User: What surface does this antibody Fv cover on its target, a bacterial SnoaL-like domain protein?

Target: MSDTSGQTVNRFLNALHAKDVPAALEQVSENAQITVFPMQIRKGPKLVIDTLLTDIVRAFPDVLITVRNVISVGNVAVAEFKLEGTQSADFLGAINQEKHLDLDTAWRFTVEAGAITGIDAYWCQNQLYRRLAIKRQDHVTIV

Starting design: VH: EVQLVESGGGLVQPGKSLKLSCEASGFTFLYYYMHWVRQAPGRGLESVAYIRDRRNKKKYADAVKGRFTVSRDNAKNLLFLQMNILKSEDTAMYYCARGGIFIYYWGQGTMVTVSS VL: DIQMTQSPSSLPASLGDRVTINCQASQDTNNLVNWYQQKPGKAPKLLIYYARMLADGVPSRFSGSGSGRDSSFTISSLESEDIGSYYCQQVSDDSYTFGPGTKLEIK

Structure prediction before any mutation:
Amino acid sequence: MSDTSGQTVNRFLNALHAKDVPAALEQVSENAQITVFPMQIRKGPKLVIDTLLTDIVRAFPDVLITVRNVISVGNVAVAEFKLEGTQSADFLGAINQEKHLDLDTAWRFTVEAGAITGIDAYWCQNQLYRRLAIKRQDHVTIV
Amino acid sequence: EVQLVESGGGLVQPGKSLKLSCEASGFTFLYYYMHWVRQAPGRGLESVAYIRDRRNKKKYADAVKGRFTVSRDNAKNLLFLQMNILKSEDTAMYYCARGGIFIYYWGQGTMVTVSS
Amino acid sequence: DIQMTQSPSSLPASLGDRVTINCQASQDTNNLVNWYQQKPGKAPKLLIYYARMLADGVPSRFSGSGSGRDSSFTISSLESEDIGSYYCQQVSDDSYTFGPGTKLEIK
Repeated sequence: MSDTSGQTVNRFLNALHAKDVPAALEQVSENAQITVFPMQIRKGPKLVIDTLLTDIVRAFPDVLITVRNVISVGNVAVAEFKLEGTQSADFLGAINQEKHLDLDTAWRFTVEAGAITGIDAYWCQNQLYRRLAIKRQDHVTIV
Repeated sequence: EVQLVESGGGLVQPGKSLKLSCEASGFTFLYYYMHWVRQAPGRGLESVAYIRDRRNKKKYADAVKGRFTVSRDNAKNLLFLQMNILKSEDTAMYYCARGGIFIYYWGQGTMVTVSS
Repeated sequence: DIQMTQSPSSLPASLGDRVTINCQASQDTNNLVNWYQQKPGKAPKLLIYYARMLADGVPSRFSGSGSGRDSSFTISSLESEDIGSYYCQQVSDDSYTFGPGTKLEIK
């Protein structure tokens, strides 16, 4: 009958791969809680994922999403994927140096009634720094 | 290049109405939250309203609820603020702004003066 | 709505000083705090977002921090072009609440 958590997450990731941020956000509940661990954002509003996706597509117009795995158990799904692209605008405090991004990430989704109600995003901040050549202007504190 | 150009400000009597416009260019207008932020002369910044189009979500400061209406025309890249029942405390520079969780691009503002 | 306070309201300082401006929310902001600079007669300019992230083109002498209800903004060595007003802003609760501002002046 209903979508699995994995099916909802696949629609989200497919929309992002197509660079259709509005379509990806349609999968996300207005009351969703968004955590981005490398940026120390905890239980933020849907606005957090809206901004992050918009910034990804803006800064990497050639972004390629390579999904390695989607593991779904009940109302929880974890997507492991790679983000690739050539930076064409500043991104997360990294001045645009036209570097190639190659970032491995895992996002944990909570899905209720066919809508995403939670996203917990994980990536290695050092991988991001190395790929985008962040130097003296890096003010992200690791705690 | 991102540009935001406000218009429609001016001198208006208390109790009257005024409609502000903001013309946006240089980006995919549909993707972004759009904001009105005001600053009374010699005072700080105050968020007035914002709008997110796909869900037609709108939020207003308490001071303007029921009197102001934010809207947008995505086909023409226009943001609007309809201001009804204006009060002297609505006197301010009104900025159009683009942003989600943070506001990176600002217009230069349009001045609204509410005085008899 | 989350209330925001900001201290000091006026800050005279000398060139080369380390300057710190504090902002306090009535509730935990989850590091969803931004900082803006405004020069007289100009629109605000974003300096810091997500409590700590430096916006594009902002010099490294600017920094931010945040924990719970408290956020701070620091200029490590004041330069003459840093004169202006500084505003914090929280966005953790569907509202965009600015602090009342700090006017930074050379004494």

Advisor: It covers a helical stretch from K46 to R58, the neighbouring M39 to P45, and patches around P22 and L92. Binder residues are marked HC (heavy chain) or LC (light chain), unmarked ones belong to the target, and numbering is sequential along each chain. All structures and outcomes here are computed, with no experiment behind them.

User: What does the first trial, HC Y104D with LC D93A, do?

Advisor: Predicted affinity is higher, and this becomes the working design. HC 104, in CDR-H3, has no steady contact before or after. In CDR-L3, LC A93 grazes P45 and L47, where the aspartate made no lasting contact. Removing a charge beside nonpolar residues may help, but the swaps share the credit.

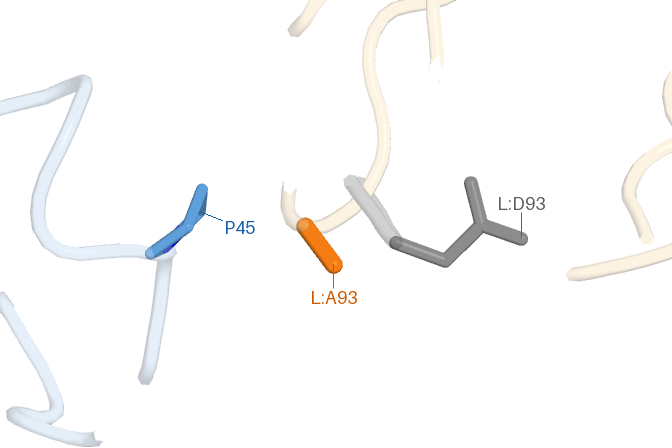
LC D93A near P45, with the old side chain gray, the new one orange and the target blue. The close-ups each come from a single predicted structure, whose polar contacts are dashed; the text counts only contacts that most of the models share.

User: What about HC G100S with LC N30G?

Advisor: The pair comes out behind in the prediction. In CDR-H3, HC S100 hydrogen-bonds to T51, which glycine only brushed, but HC I101 loses its backbone bond to T51 and HC F102 its packing there. In CDR-L1, glycine gives up LC N30's packing on I41 and R42 and its bond to the R42 backbone.

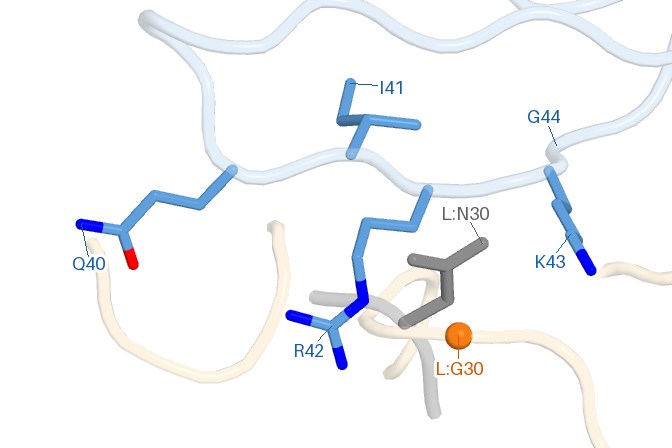
LC N30G beside Q40 through G44.

User: And HC R54N with HC I101L?

Advisor: The modelled interface deteriorates sharply, and no reliable pose emerges. In the working design, HC R54 of CDR-H2 touches P22 and pairs with E26. HC I101 rests against L47, V48 and T51.

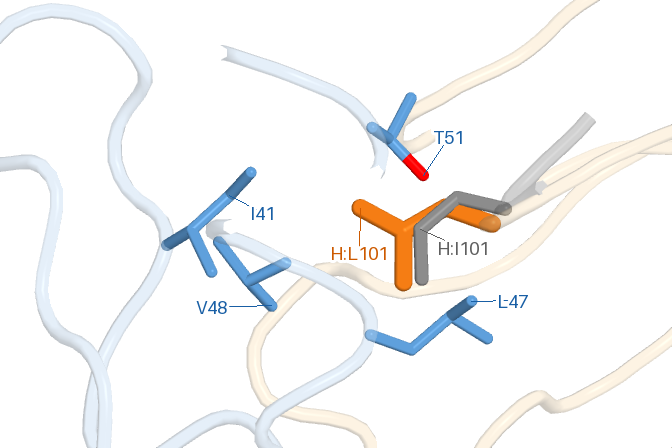
HC I101L among I41, L47, V48 and T51.

User: What does HC I101L do alone?

Advisor: Predicted affinity is far lower, again without a trustworthy pose, so this swap suffices for such a drop. Leucine is similarly hydrophobic but branches farther from the backbone, suggesting that shape matters against this helix.

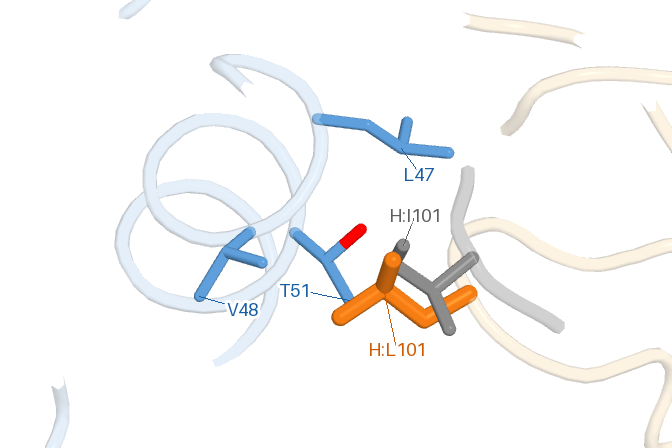
HC I101L with L47, V48 and T51.

User: How does HC R98Q with LC D56S fare?

Advisor: It is about level by the score, so the working design stays. Both swaps remove like-charge pairings: HC Q98 hydrogen-bonds to R58, and LC S56, in CDR-L2, lies against D90 and G93. HC D104 also gains a salt bridge to R58. However, LC N30 loses its bond to R42 and LC M53 leaves L92, perhaps cancelling the gains.

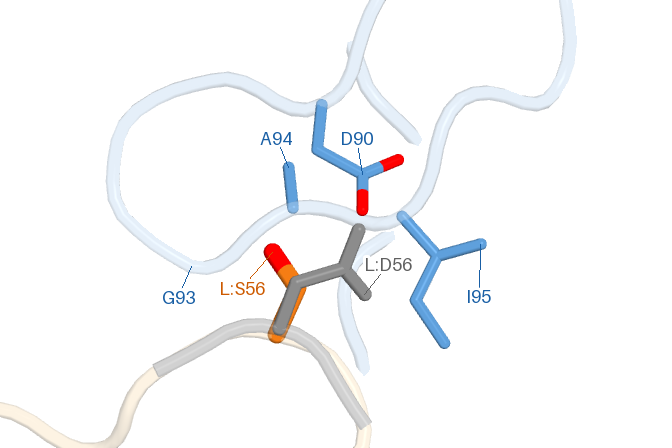
LC D56S near D90, G93, A94 and I95, with the old binder laid onto the new pose.

User: What happens with HC Y33F/F102V?

Advisor: This falls far behind in the prediction, with no dependable pose. HC Y33, in CDR-H1, normally sits against L47 and D50, and HC F102 against T51. The lost hydroxyl, the lost ring or both could be responsible.

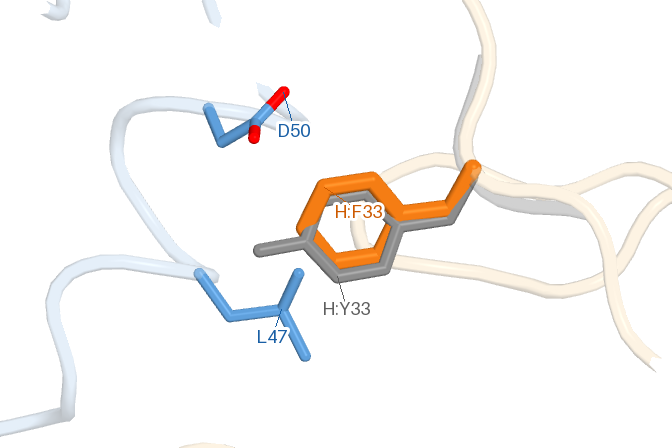
HC Y33F by L47 and D50, with the variant laid onto the earlier design's pose.

User: And LC R52N?

Advisor: The modelled interface improves, and the swap is kept. This CDR-L2 arginine only skims Q40 in the working design, whereas asparagine hydrogen-bonds to T141. A short polar side chain seems to fit better, even though LC N31 loses its bond to the Q40 backbone.

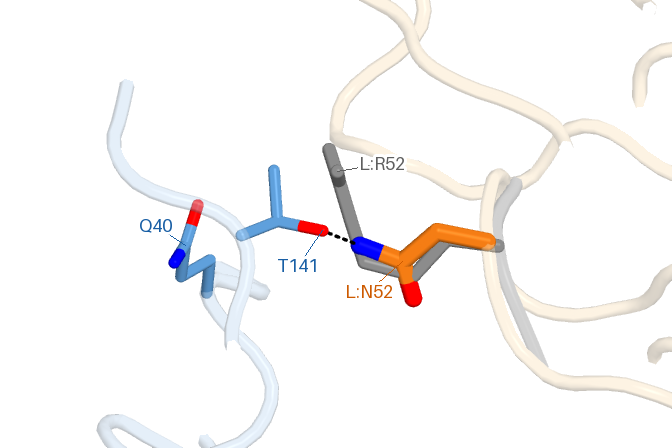
LC R52N with Q40 and T141.

User: What comes of HC Y31N/G100A?

Advisor: It is far inferior by the score. HC Y31, in CDR-H1, covers V21 and P22 and bonds to the K19 backbone; asparagine retains only the main-chain bond to T54. HC A100 packs against T51, while LC Y49 and LC M53 lose their hold on L92. Losing the tyrosine is plausibly costly, but its share is not isolated.

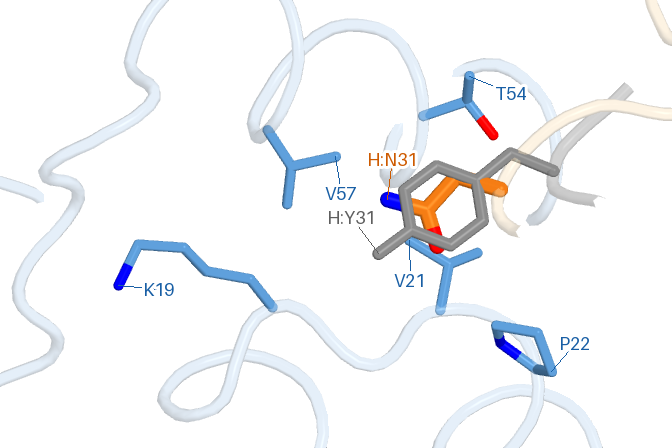
HC Y31N near K19, V21, P22, T54 and V57.

User: How about LC T29N/N30G?

Advisor: Predicted affinity is lower. LC 29 makes no lasting contact either way, and LC G30 again forfeits I41 and the R42 backbone. LC N31 regains its Q40 bond, apparently without compensating. Both trials containing LC N30G point to the asparagine being useful, though neither tests it alone.

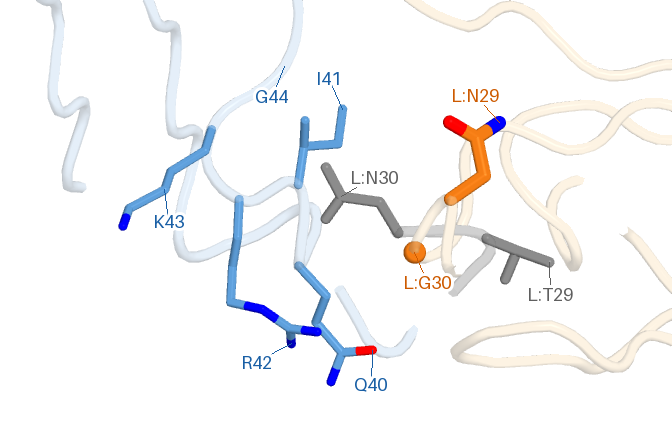
LC T29N/N30G alongside Q40 through G44.

User: What does LC V33L change?

Advisor: It comes out ahead in the prediction and joins the working design. Neither side chain at this CDR-L1 position steadily touches the target, although LC M53 gains packing on G93. The effect may be indirect; the contacts do not really explain it.

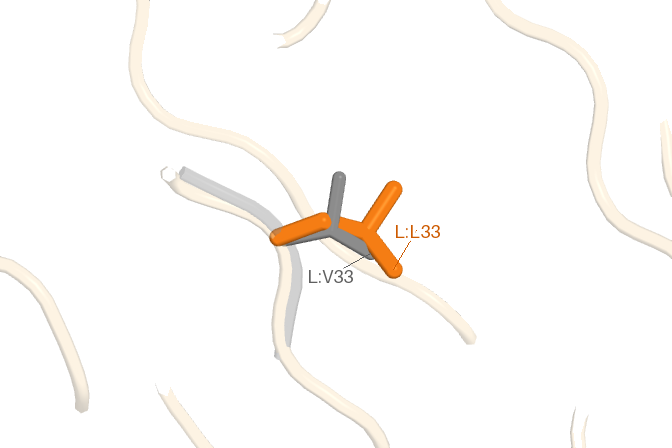
LC V33L, with no target residue close enough to draw.

User: And HC Y32W with LC N31D?

Advisor: Predicted affinity is much lower, and the pose becomes uncertain. HC Y32 lies on T54, while LC N31 touches Q40 and bonds to the M39 backbone. Tryptophan may be too bulky, and aspartate lacks asparagine's side-chain hydrogen-bond donor, but the effects cannot be separated.

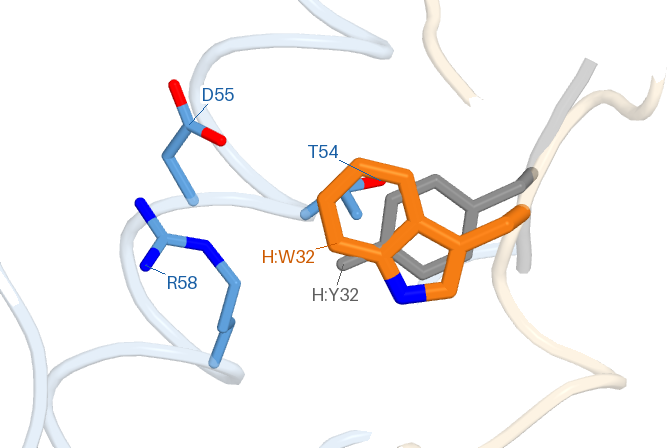
HC Y32W near T54, D55 and R58.

User: What about HC R54N with LC D56H?

Advisor: This pair is superior by the score, and both swaps carry forward. HC R54 has no steady contact by now, nor does its replacement, though nearby HC K57 gains contact with E30 while nearing the like-charged K46. LC H56 hydrogen-bonds to D90, replacing an acid facing an acid. That bond may matter beyond charge removal, since the trial with serine there was level, but neither swap is tested alone.

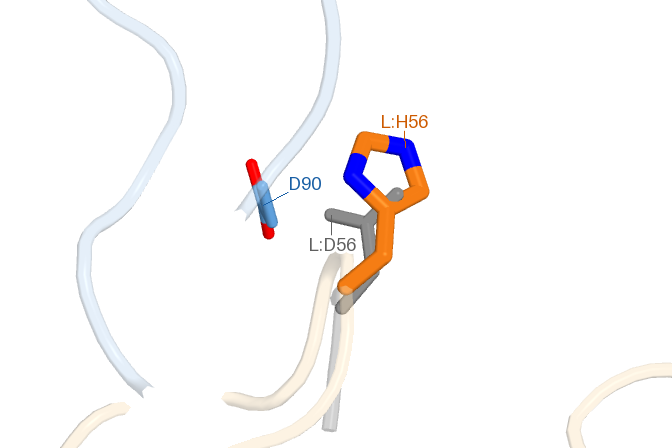
LC D56H next to D90.

User: What does HC G100S/I101L give?

Advisor: The modelled interface deteriorates. HC S100 bonds to T51, and HC L101 still touches L47, V48 and T51 but lacks isoleucine's backbone bond. The pose shifts, with HC Y31 leaving K19 and P22 for packing on T54 and R58.

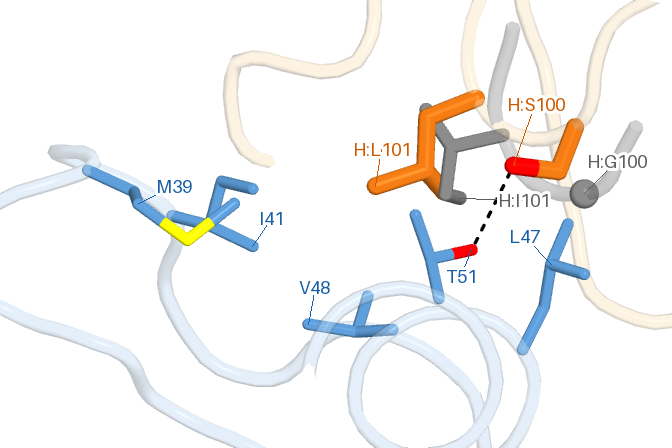
HC G100S/I101L with M39, I41, L47, V48 and T51.

User: And HC G100S by itself?

Advisor: It ends up behind in the prediction. Serine presses on T51, which glycine hardly reaches, and HC Y31 adds contact with V57. These gains do not explain the decline. Every variant with a side chain at HC 100 fares worse, so the loop may need glycine's small size or flexibility.

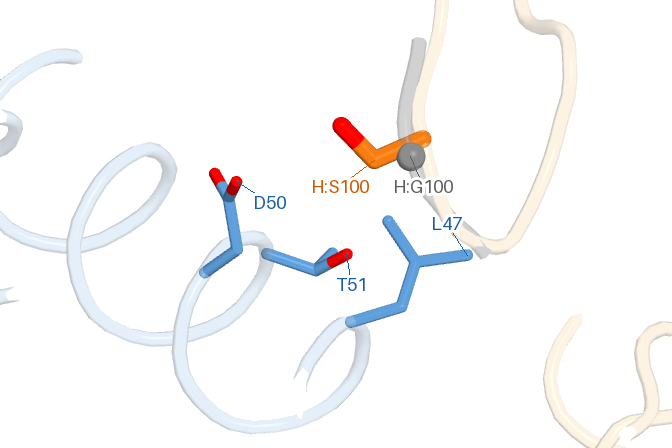
HC G100S near L47, D50 and T51.

User: Which design is best overall?

Advisor: The working design with HC R54N/Y104D and LC V33L/R52N/D56H/D93A. Its predicted affinity is far higher than the start's, and its interface is modelled with confidence.

Final design: VH: EVQLVESGGGLVQPGKSLKLSCEASGFTFLYYYMHWVRQAPGRGLESVAYIRDNRNKKKYADAVKGRFTVSRDNAKNLLFLQMNILKSEDTAMYYCARGGIFIDYWGQGTMVTVSS VL: DIQMTQSPSSLPASLGDRVTINCQASQDTNNLLNWYQQKPGKAPKLLIYYANMLAHGVPSRFSGSGSGRDSSFTISSLESEDIGSYYCQQVSADSYTFGPGTKLEIK

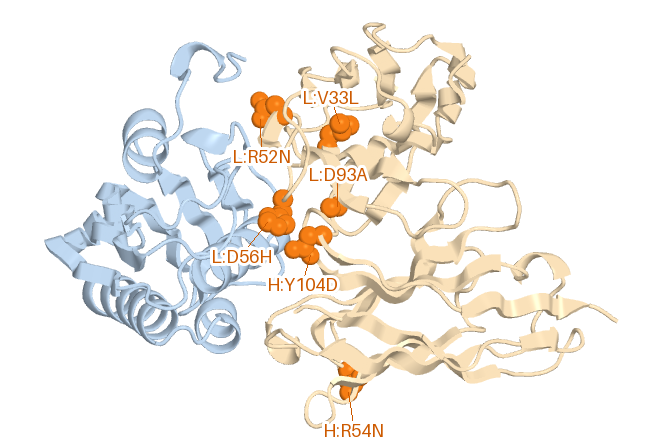
The final complex, with the target pale blue, the binder pale orange and side chains that differ from the start as orange spheres.

User: So what does this target want from a binder?

Advisor: The predictions favor isoleucine at HC 101 against L47, V48 and T51, with glycine before it. Aromatics at HC 31, 32, 33 and 102 cover P22 and the central helix, and HC R52 pairs with D50. LC L32 and LC Y50 supply packing around I41, while asparagines at LC 30 and 31 bond to exposed target backbone. At the edges, the predictions favor short, polar LC N52 near T141 and, more tentatively, a hydrogen-bond partner for D90 at LC 56 and alanine at LC 93.

They disfavor leucine at HC 101 and added bulk at HC 100. On evidence from paired swaps only, they also argue against altering those heavy-chain aromatics or replacing LC N30 and LC N31.